# Nanobody recognition of the response regulator CheY

The target is CheY, a chemotaxis-family response regulator from Paraglaciecola.

Target sequence: MDKMRPILVVDDVEAICTFISTVLQGNGYLQVDSASNSAEVMARVCRKDYQLILMDIKLPQVDGLELLSILHEEIPKAKIVMCSADTSEETVNLAYEIGAVGFLEKPVTPMSLLSLMERL

Starting nanobody: EVQLVESGGGVVQPGGSLRLSCAASGSISSIDYMAWYRQAPGKQRELVALITSRGSSLSADSVKGRFTISRVNAKDTVYLQMNSLRPEDTALYYCYMFEADPDEEYQYWGQGTLVTVSS

The two are predicted to dock like this:
């Protein structure tokens, strides 16, 4: 991943957004933004061309997999990685079918996150 | 500056249908997405449905399969078709439009139209 291009972290838990952002920033990623709901995600992506979006499947009021579908259609150049405690084969396969390029099991660790960043 | 006026609210029986309309005072061609929100007494305002300028849409889990957002650019109008209405859908419904560029964000809200679902 390009360390100069923006990344968006999407989770309704502020501490998770702060943790992921801190790990990325400590590894040289200069632009890390966060969003906690679908309206904020839409506002963020209207303003910046994110290279990567790390998005929790569980968001307030809206299914994160449905939001993934919209983002894949609207910003196909952005790489989208889903985050979830549910790692069932069905959920993982559905995320990839919709357009995710990666999947992270929660709780996210520095190792799992940075390992993913190397593969992207 | 865009001004939004909602219409179509009213009283309806459970299982009934309503169509809400949101007329914009200007062209909506620069709008990035449009939405309907609602606020029931004693609750916070919540997203109901959203549609992008390219026509992609989503609905909140609570109304999925029953409500459909749509737009007609030639009329600068956004619609919410509400089917299979339930008492819990009773709320003040707000039209919302969002426009952004790299430097600024613009949010436009209507005054709301009341929907009451009761027997």
């Amino acid at each position: 991943m390009d360390k100069m291009r923006p990344i968006l972290v999407v989770d309704d838990v502020e501490a998770i957004c702060t943790f992921i952002s801190t790990v990325l920033q400590g590894n040289g990623y200069l632009q890390v933004d966060s969003a906690s709901n679908s309206a904020e995600v839409m506002a963020r992506v209207c303003r910046k061309d994110y290279q990567l979006i790390l998005m929790d499947i569980k968001l307030p009021q809206v299914d994160g997999l449905e939001l993934l579908s919209i983002l894949h259609e609207e910003i196909p150049k952005a790489k989208i990685v889903m985050c979830s405690a549910d790692t069932s084969e069905e959920t993982v396969n559905l995320a990839y079918e919709i357009g995710a390029v990666g999947f992270l099991e929660k709780p996210v660790t520095p190792m799992s996150l940075l390992s993913l960043m190397e593969r992207l | 500056e865009v001004q939004l006026v909602e219409s179509g609210g009213g009283v309806v029986q459970p299982g009934g249908s309503l169509r809400l309309s949101c007329a914009a005072s200007g062209s909506i061609s620069s709008i990035d997405y449009m939405a309907w929100y609602r606020q029931a007494p004693g609750k916070q305002r919540e997203l109901v449905a959203l549609i992008t300028s390219r026509g992609s849409s989503l609905s909140a889990d609570s109304v999925k399969g029953r409500f459909t957002i749509s737009r007609v650019n030639a009329k600068d109008t956004v619609y919410l078709q509400m089917n299979s209405l339930r008492p819990e859908d009773t709320a003040l419904y707000y039209c919302y439009m969002f426009e952004a560029d790299p430097d600024e964000e613009y949010q436009y809200w209507g005054q709301g139209t009341l929907v009451t679902v009761s027997s």

Residues are numbered sequentially along each chain, not by an antibody scheme. All structures and binding outcomes here are predicted rather than measured.

The site spans two target helices and a loop. One helix presents Met42, Ala43, Cys46 and Arg47 to the nanobody's CDR1 and CDR3 loops. The other presents Leu67 and Ile70, flanked by acidic Glu66, Glu73 and Glu74, mainly to CDR2. The target loop carrying Gln61 and Val62 meets CDR2 and the framework. Each step modifies the running best, initially the starting nanobody, and is compared with it.

## Ser57Thr

Ser57 in CDR2 only grazes target Glu66 and Ile70. With threonine, predicted binding is about the same, and the replacement is not kept. Thr57 merely brushes Ile70, so its extra methyl probably finds little to cover.

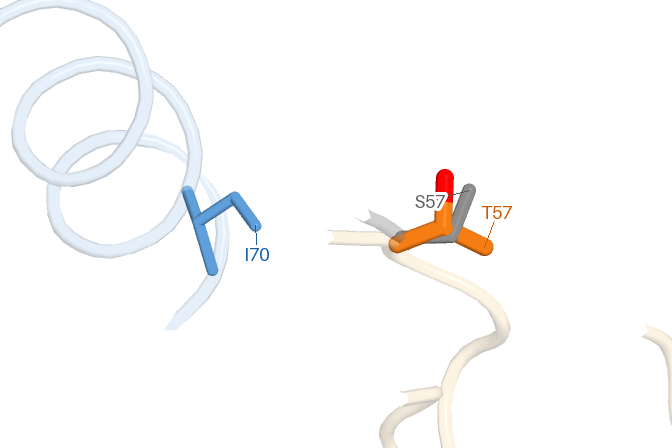
Ser57Thr beside target Ile70, with the old side chain gray, the new one orange and the target blue. Here and below, any dashes link polar atoms that lie close in one sampled model; some don't hold up in repeat predictions, and the text doesn't count them.

## Asp32Asn, Arg54Asp, Ser56Trp and Ser57Lys

Asp32 in CDR1 rests on target Cys46. In CDR2, Arg54 lies against target Glu74, Ser56 hydrogen-bonds to Glu73 and Glu74, and Ser57 is peripheral. Predicted affinity falls sharply, and no reliable binding arrangement emerges. An aspartate facing two glutamates and a bulky tryptophan beside it are both plausible causes.

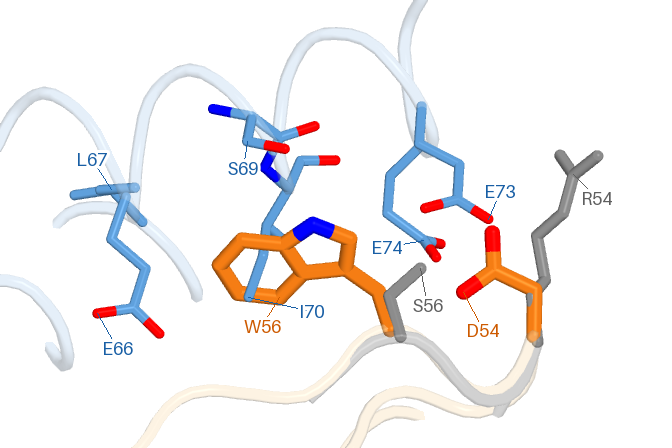
Ser56Trp and Arg54Asp overlaid on the earlier pose, near target Ile70, Glu73 and Glu74.

## Thr52Val, Leu58Tyr, Pro102Tyr and Glu105Asp

In CDR2, Thr52 hydrogen-bonds to target Glu74, while Leu58 sits among Val62, Glu66, Leu67 and Ile70. In CDR3, the Pro102 backbone and Glu105 carboxylate hold target Arg47. This variant is predicted to bind more weakly. It moves to another surface, where Tyr58 meets target Thr22, Val23 and Pro110, and Asp105 pairs with target Lys106. The move suggests that the replacements together spoil the original fit.

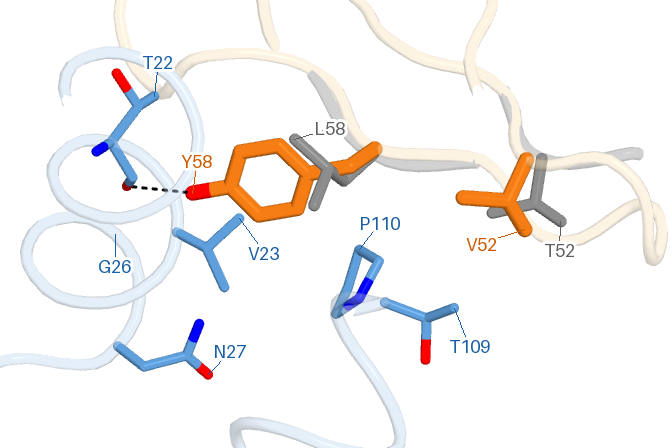
Leu58Tyr and Thr52Val, with the earlier binder superimposed, near target Thr22, Val23, Thr109 and Pro110.

## Ser56Gln and Leu58Ala

Ser56 bonds to the target's glutamate pair, and Leu58 covers the hydrophobic patch around target Val62 and Ile70. Computed binding goes down steeply, leaving no dependable pose. Alanine is probably too short to cover the patch, although the longer glutamine may contribute.

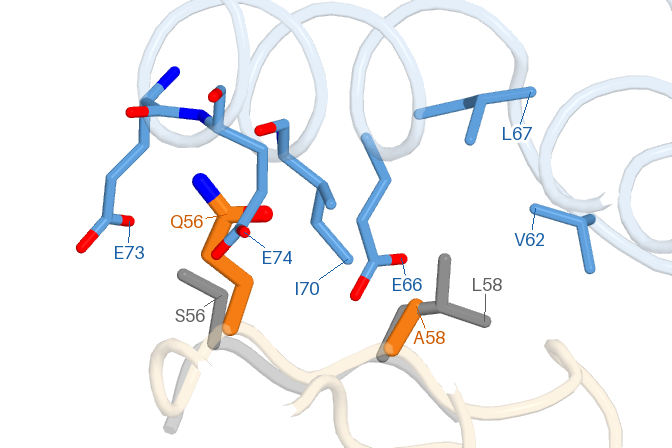
Ser56Gln and Leu58Ala overlaid on the earlier pose, near target Val62, Ile70 and Glu74.

## Asp32Asn and Thr52Asp

Asp32 touches target Cys46, and Thr52 bonds to target Glu74. Predicted binding is much weaker, and the nanobody cannot be placed with confidence. Exchanging a hydroxyl donor for a carboxylate likely repels Glu74, but neither replacement is tested alone.

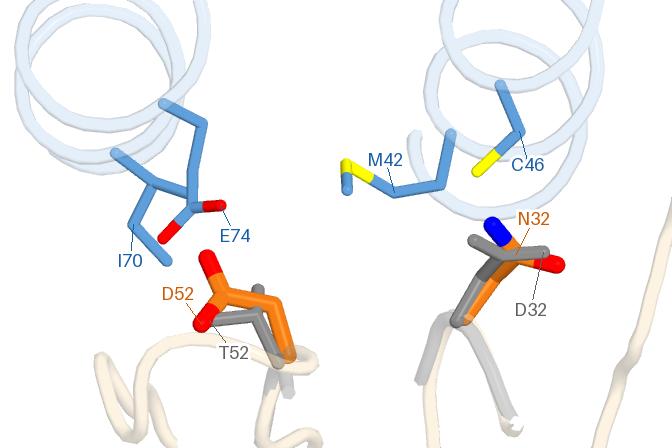
Thr52Asp and Asp32Asn overlaid on the earlier pose, near target Cys46 and Glu74.

## Tyr33Phe and Phe98Ser

Tyr33 in CDR1 leans on target Met42, while Phe98 in CDR3 covers target Ala43 and Cys46. Predicted affinity falls a long way, with no trustworthy pose. Serine may leave those small nonpolar residues uncovered, though this step cannot separate the two replacements.

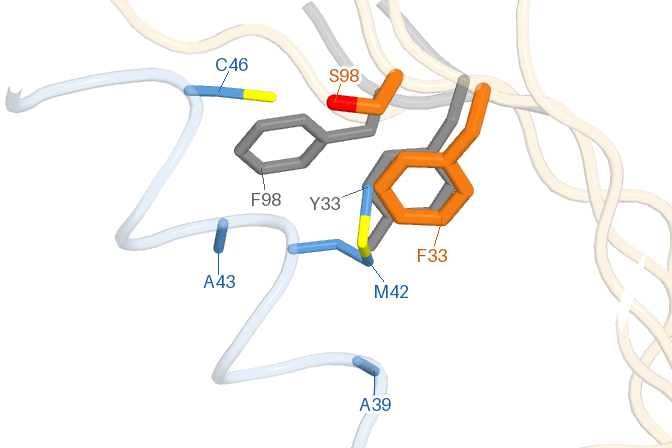
Tyr33Phe and Phe98Ser with target Ala39, Met42, Ala43 and Cys46.

## Leu58Asn

Leu58, against target Val62, Glu66, Leu67 and Ile70, now changes alone. The variant is predicted to bind far more weakly and has no settled position. Asparagine is close to leucine in size but polar, which suggests that this patch needs a hydrocarbon partner.

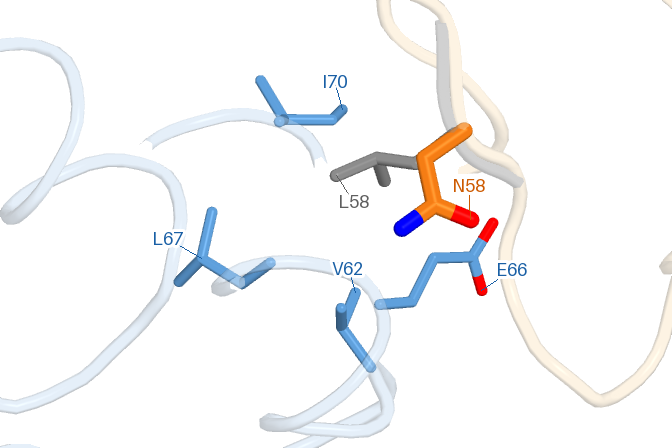
Leu58Asn overlaid on the earlier pose, near target Val62, Glu66, Leu67 and Ile70.

## Tyr33Phe

This replacement removes only the hydroxyl from the ring touching target Met42. Predicted affinity rises greatly, and the variant becomes the running best. Phe33 contacts target Ala43 as well as Met42, although binder Asp103 loses a backbone bond to target Arg47. The nonpolar helix face probably favors a ring with no hydroxyl to strip of water. The earlier paired loss therefore points to Phe98Ser.

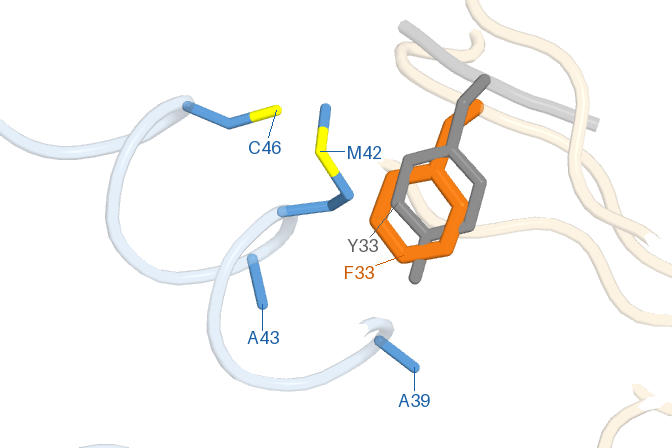
Tyr33Phe with target Ala39, Met42, Ala43 and Cys46.

## Thr52Tyr and Ser56His

Both original residues hydrogen-bond to target Glu74, and Ser56 also reaches Glu73 and Ile70. Computed binding goes down markedly. His56 keeps both glutamate bonds, whereas Tyr52 lies against target Met42, Cys46 and Glu74 without the threonine's hydrogen bond. Binder Arg54 gains a salt bridge to Glu74, but Leu58 loses target Leu67. The large ring at position 52 may unseat CDR2.

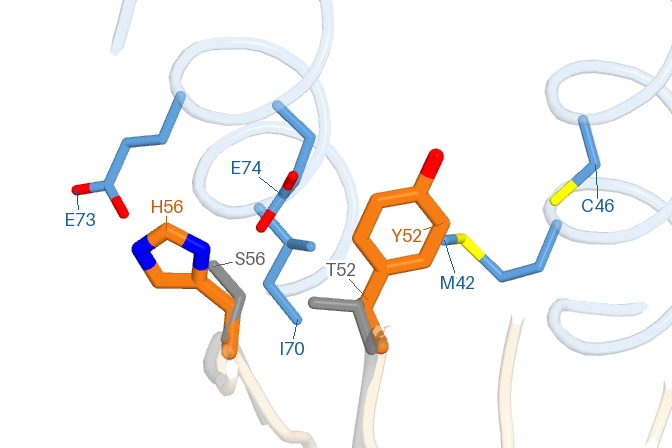
Ser56His and Thr52Tyr with target Met42, Cys46, Glu73 and Glu74.

## Ser56Ile and Asp103Pro

Ser56 bonds to target Glu73 and Glu74, while Asp103 in CDR3 skims target Arg47. Predicted binding is far weaker. Ile56 touches both glutamates but cannot hydrogen-bond through its side chain. Pro103 gains a backbone bond to Arg47 as binder Ala100 and Pro102 lose their hold on it. Either disturbance could be responsible.

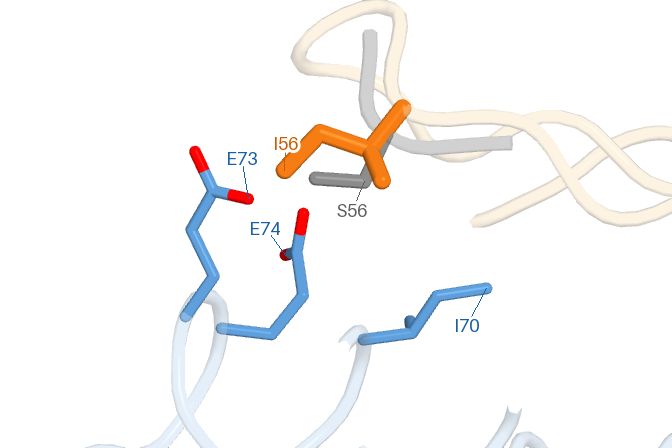
Ser56Ile with target Ile70, Glu73 and Glu74.

## Thr52Arg and Leu58His

Thr52 engages target Glu74, and Leu58 covers target Val62, Leu67 and Ile70. Predicted affinity falls heavily, and no convincing complex forms. Arginine complements the glutamate's charge but may be too long, while histidine brings polarity to the hydrophobic patch.

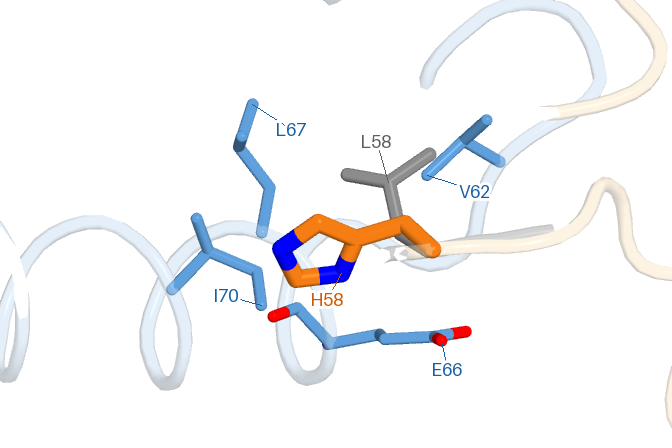
Leu58His overlaid on the earlier pose, near target Val62, Leu67 and Ile70.

## Ser57Thr and Asp101Val

Ser57 grazes target Ile70, and Asp101 in CDR3 grazes target Arg47. This pair is predicted to bind more tightly and is carried forward. The backbones of binder Val101 and Glu104 now bond to Arg47, and binder Leu50 reaches target Ala39, although CDR2 loses bonds to target Glu73 and contact with Leu67. Since Ser57Thr alone made little difference earlier, valine may help by repositioning CDR3, but it is not tested separately.

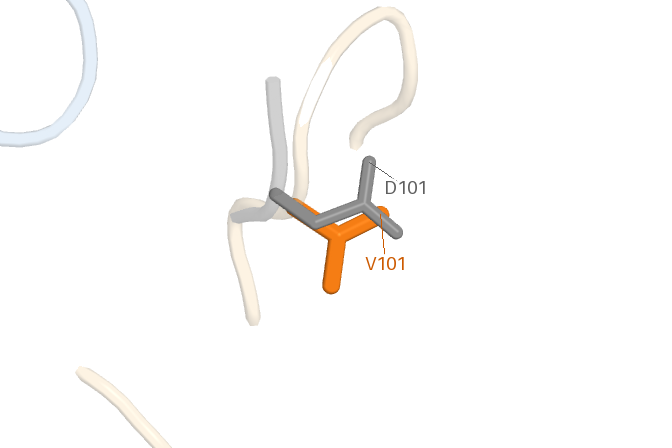
A close-up of Asp101Val.

## Asp103Glu

Asp103 lies just within reach of target Arg47. Computed binding is essentially unchanged, and the running best stands. Glu103 remains marginal, which may explain the indifference. Elsewhere, binder Asp61 gains contact with target Val62 while binder Ala100 leaves Arg47.

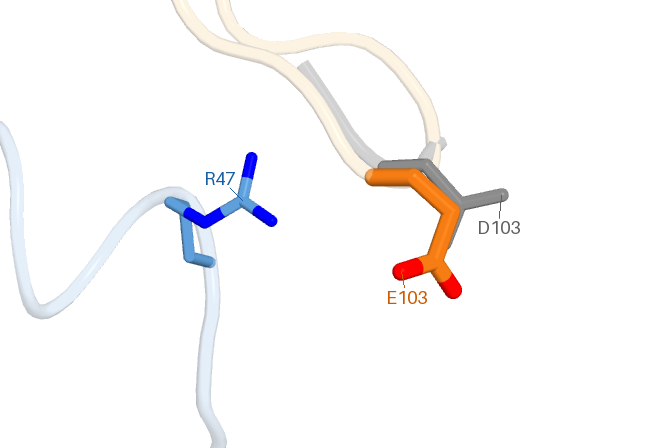
Asp103Glu beside target Arg47.

## Ser30Gly, Ser56His, Val101Asp and Asp103Glu

Ser30 in CDR1 has no steady partner, and Ser56 meets target Ile70 and Glu74. The Val101 backbone bonds to target Arg47, which Asp103 only brushes. Predicted affinity holds about level, so nothing is kept. His56 bonds to both target Glu73 and Glu74, while Arg47 trades the backbones of binder residues 101 and 104 for that of Pro102. These shifts may offset one another, and valine appears dispensable in this combination.

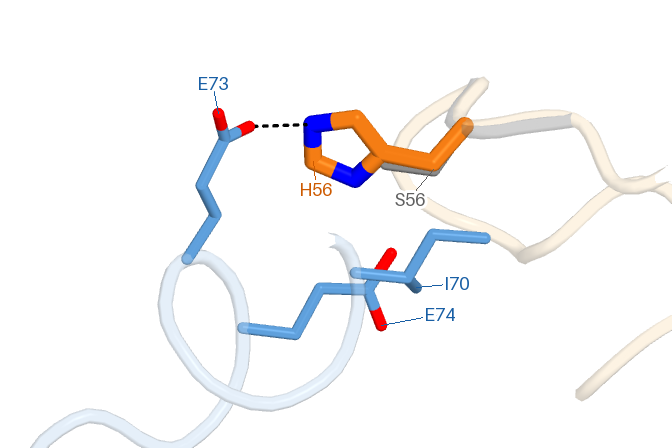
Ser56His with target Ile70, Glu73 and Glu74.

## Ser56His and Asp103Glu

Ser56 again starts against target Ile70 and Glu74, with Asp103 at the fringe of target Arg47. Predicted binding is much the same, and the running best is retained. The new residues reproduce the old contacts, so histidine seems an adequate substitute as a donor to Glu74.

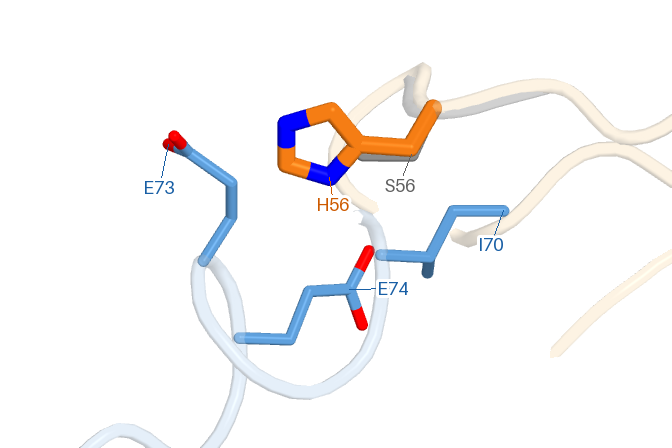
Ser56His beside target Ile70, Glu73 and Glu74.

## Leu58Tyr and Val101Leu

Leu58 nestles against target Val62, Glu66 and Ile70, and the Val101 backbone holds target Arg47. Computed binding goes down sharply, without a credible pose. Tyrosine may be too large or polar for the patch, although Leu101 could also disturb CDR3.

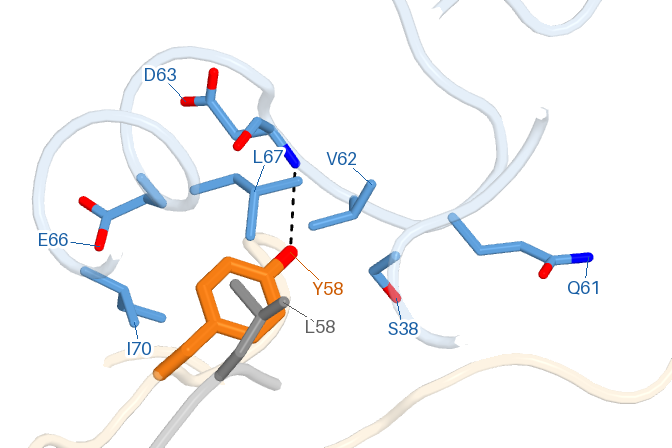
Leu58Tyr with target Val62, Glu66, Leu67 and Ile70.

## Phe33Tyr, Ala100Pro, Val101Ser and Glu104Arg

Phe33 covers target Ala39, Met42 and Ala43, and all three CDR3 residues contact target Arg47. The variant is predicted to bind much more weakly, and its placement is uncertain. Restoring the hydroxyl probably hurts, while proline may distort the loop and Arg104 may repel Arg47.

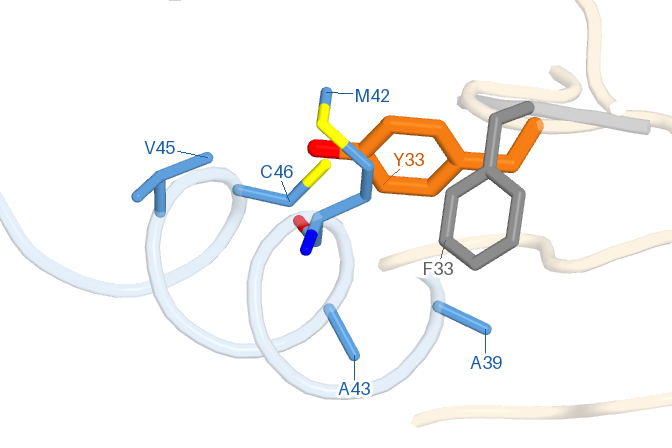
Phe33Tyr overlaid on the earlier pose, near target Ala39, Met42 and Ala43.

## Ser56His, Ser59Thr, Asp103Glu and Gln107His

Ser56 contacts target Ile70 and Glu74, and nearby Ser59 skims Val62 and Glu66. In CDR3, Asp103 grazes target Arg47 and Gln107 has no stable partner. Predicted affinity rises, giving a new running best. His56 lies against Ile70 and bonds to both Glu73 and Glu74. Framework Leu47 gains a backbone bond to target Gln61, while binder Ala100 leaves Arg47. Because Ser56His with Asp103Glu was neutral, the gain seems to require Thr59, His107 or both, though their own contacts do not explain it.

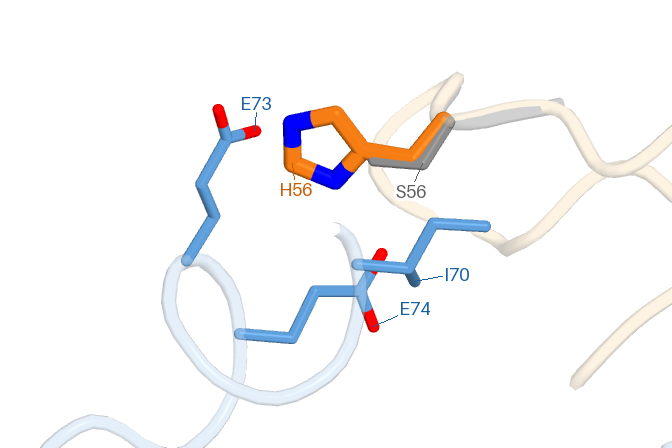
Ser56His near target Ile70, Glu73 and Glu74.

## Phe33Tyr, His56Trp, Thr59Ser and Val101Thr

Phe33 covers target Ala39, Met42 and Ala43, and His56 bonds to the glutamate pair. Thr59 skims target Val62 and Glu66, and Val101 holds target Arg47. Predicted binding is far weaker. Tyr33 and Thr101 make only glancing contacts, and Trp56 meets Met42 and Glu74 but abandons target Ile70 and Glu73. The fit to both helices appears to suffer, with no single cause isolated.

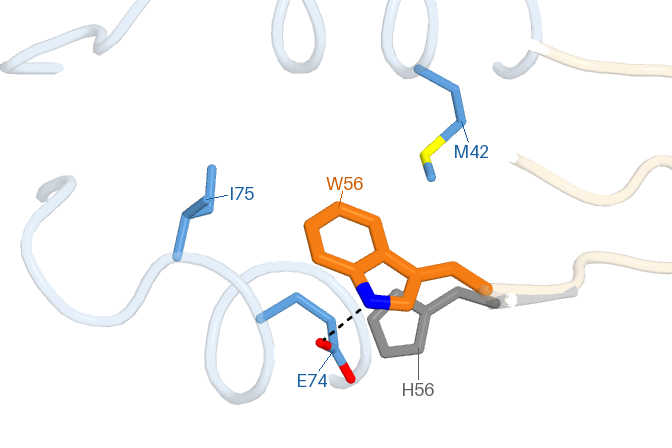
His56Trp, with the earlier binder superimposed, near target Met42, Glu74 and Ile75.

## The resulting design and the target's preferences

The best design overall carries Tyr33Phe, Ser56His, Ser57Thr, Ser59Thr, Asp101Val, Asp103Glu and Gln107His. It is predicted to bind far more tightly than the start, through a confidently modelled interface.

Final sequence: EVQLVESGGGVVQPGGSLRLSCAASGSISSIDFMAWYRQAPGKQRELVALITSRGHTLTADSVKGRFTISRVNAKDTVYLQMNSLRPEDTALYYCYMFEAVPEEEYHYWGQGTLVTVSS

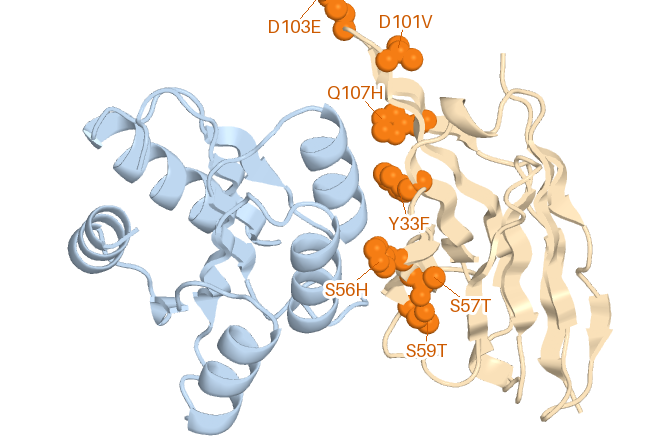
The final complex, with the target pale blue, the binder pale orange and side chains that differ from the start as orange spheres.

The predictions favor nonpolar side chains on both target helices. Binder Phe33 and Phe98 cover target Ala39, Met42, Ala43 and Cys46, and tyrosine at 33 or serine at 98 is disfavored. Binder Leu58 fits the patch of target Val62, Leu67 and Ile70. Every variant replacing it has weaker predicted binding, though only asparagine is tested alone.

Beside target Glu73 and Glu74, the predictions favor modestly sized hydrogen-bond donors: threonine at binder position 52 and serine or histidine at 56, with Arg54 alongside. Acidic, purely nonpolar or very bulky replacements here are best avoided, although that evidence comes from combined changes.

Target Arg47 is held largely by the CDR3 backbone, so loop shape probably matters more than any one side chain, and either acid serves at binder position 103. The framework completes the modelled interface, with backbone bonds from binder Leu47 and Asp61 to target Gln61 and a salt bridge from binder Lys64 to target Glu66.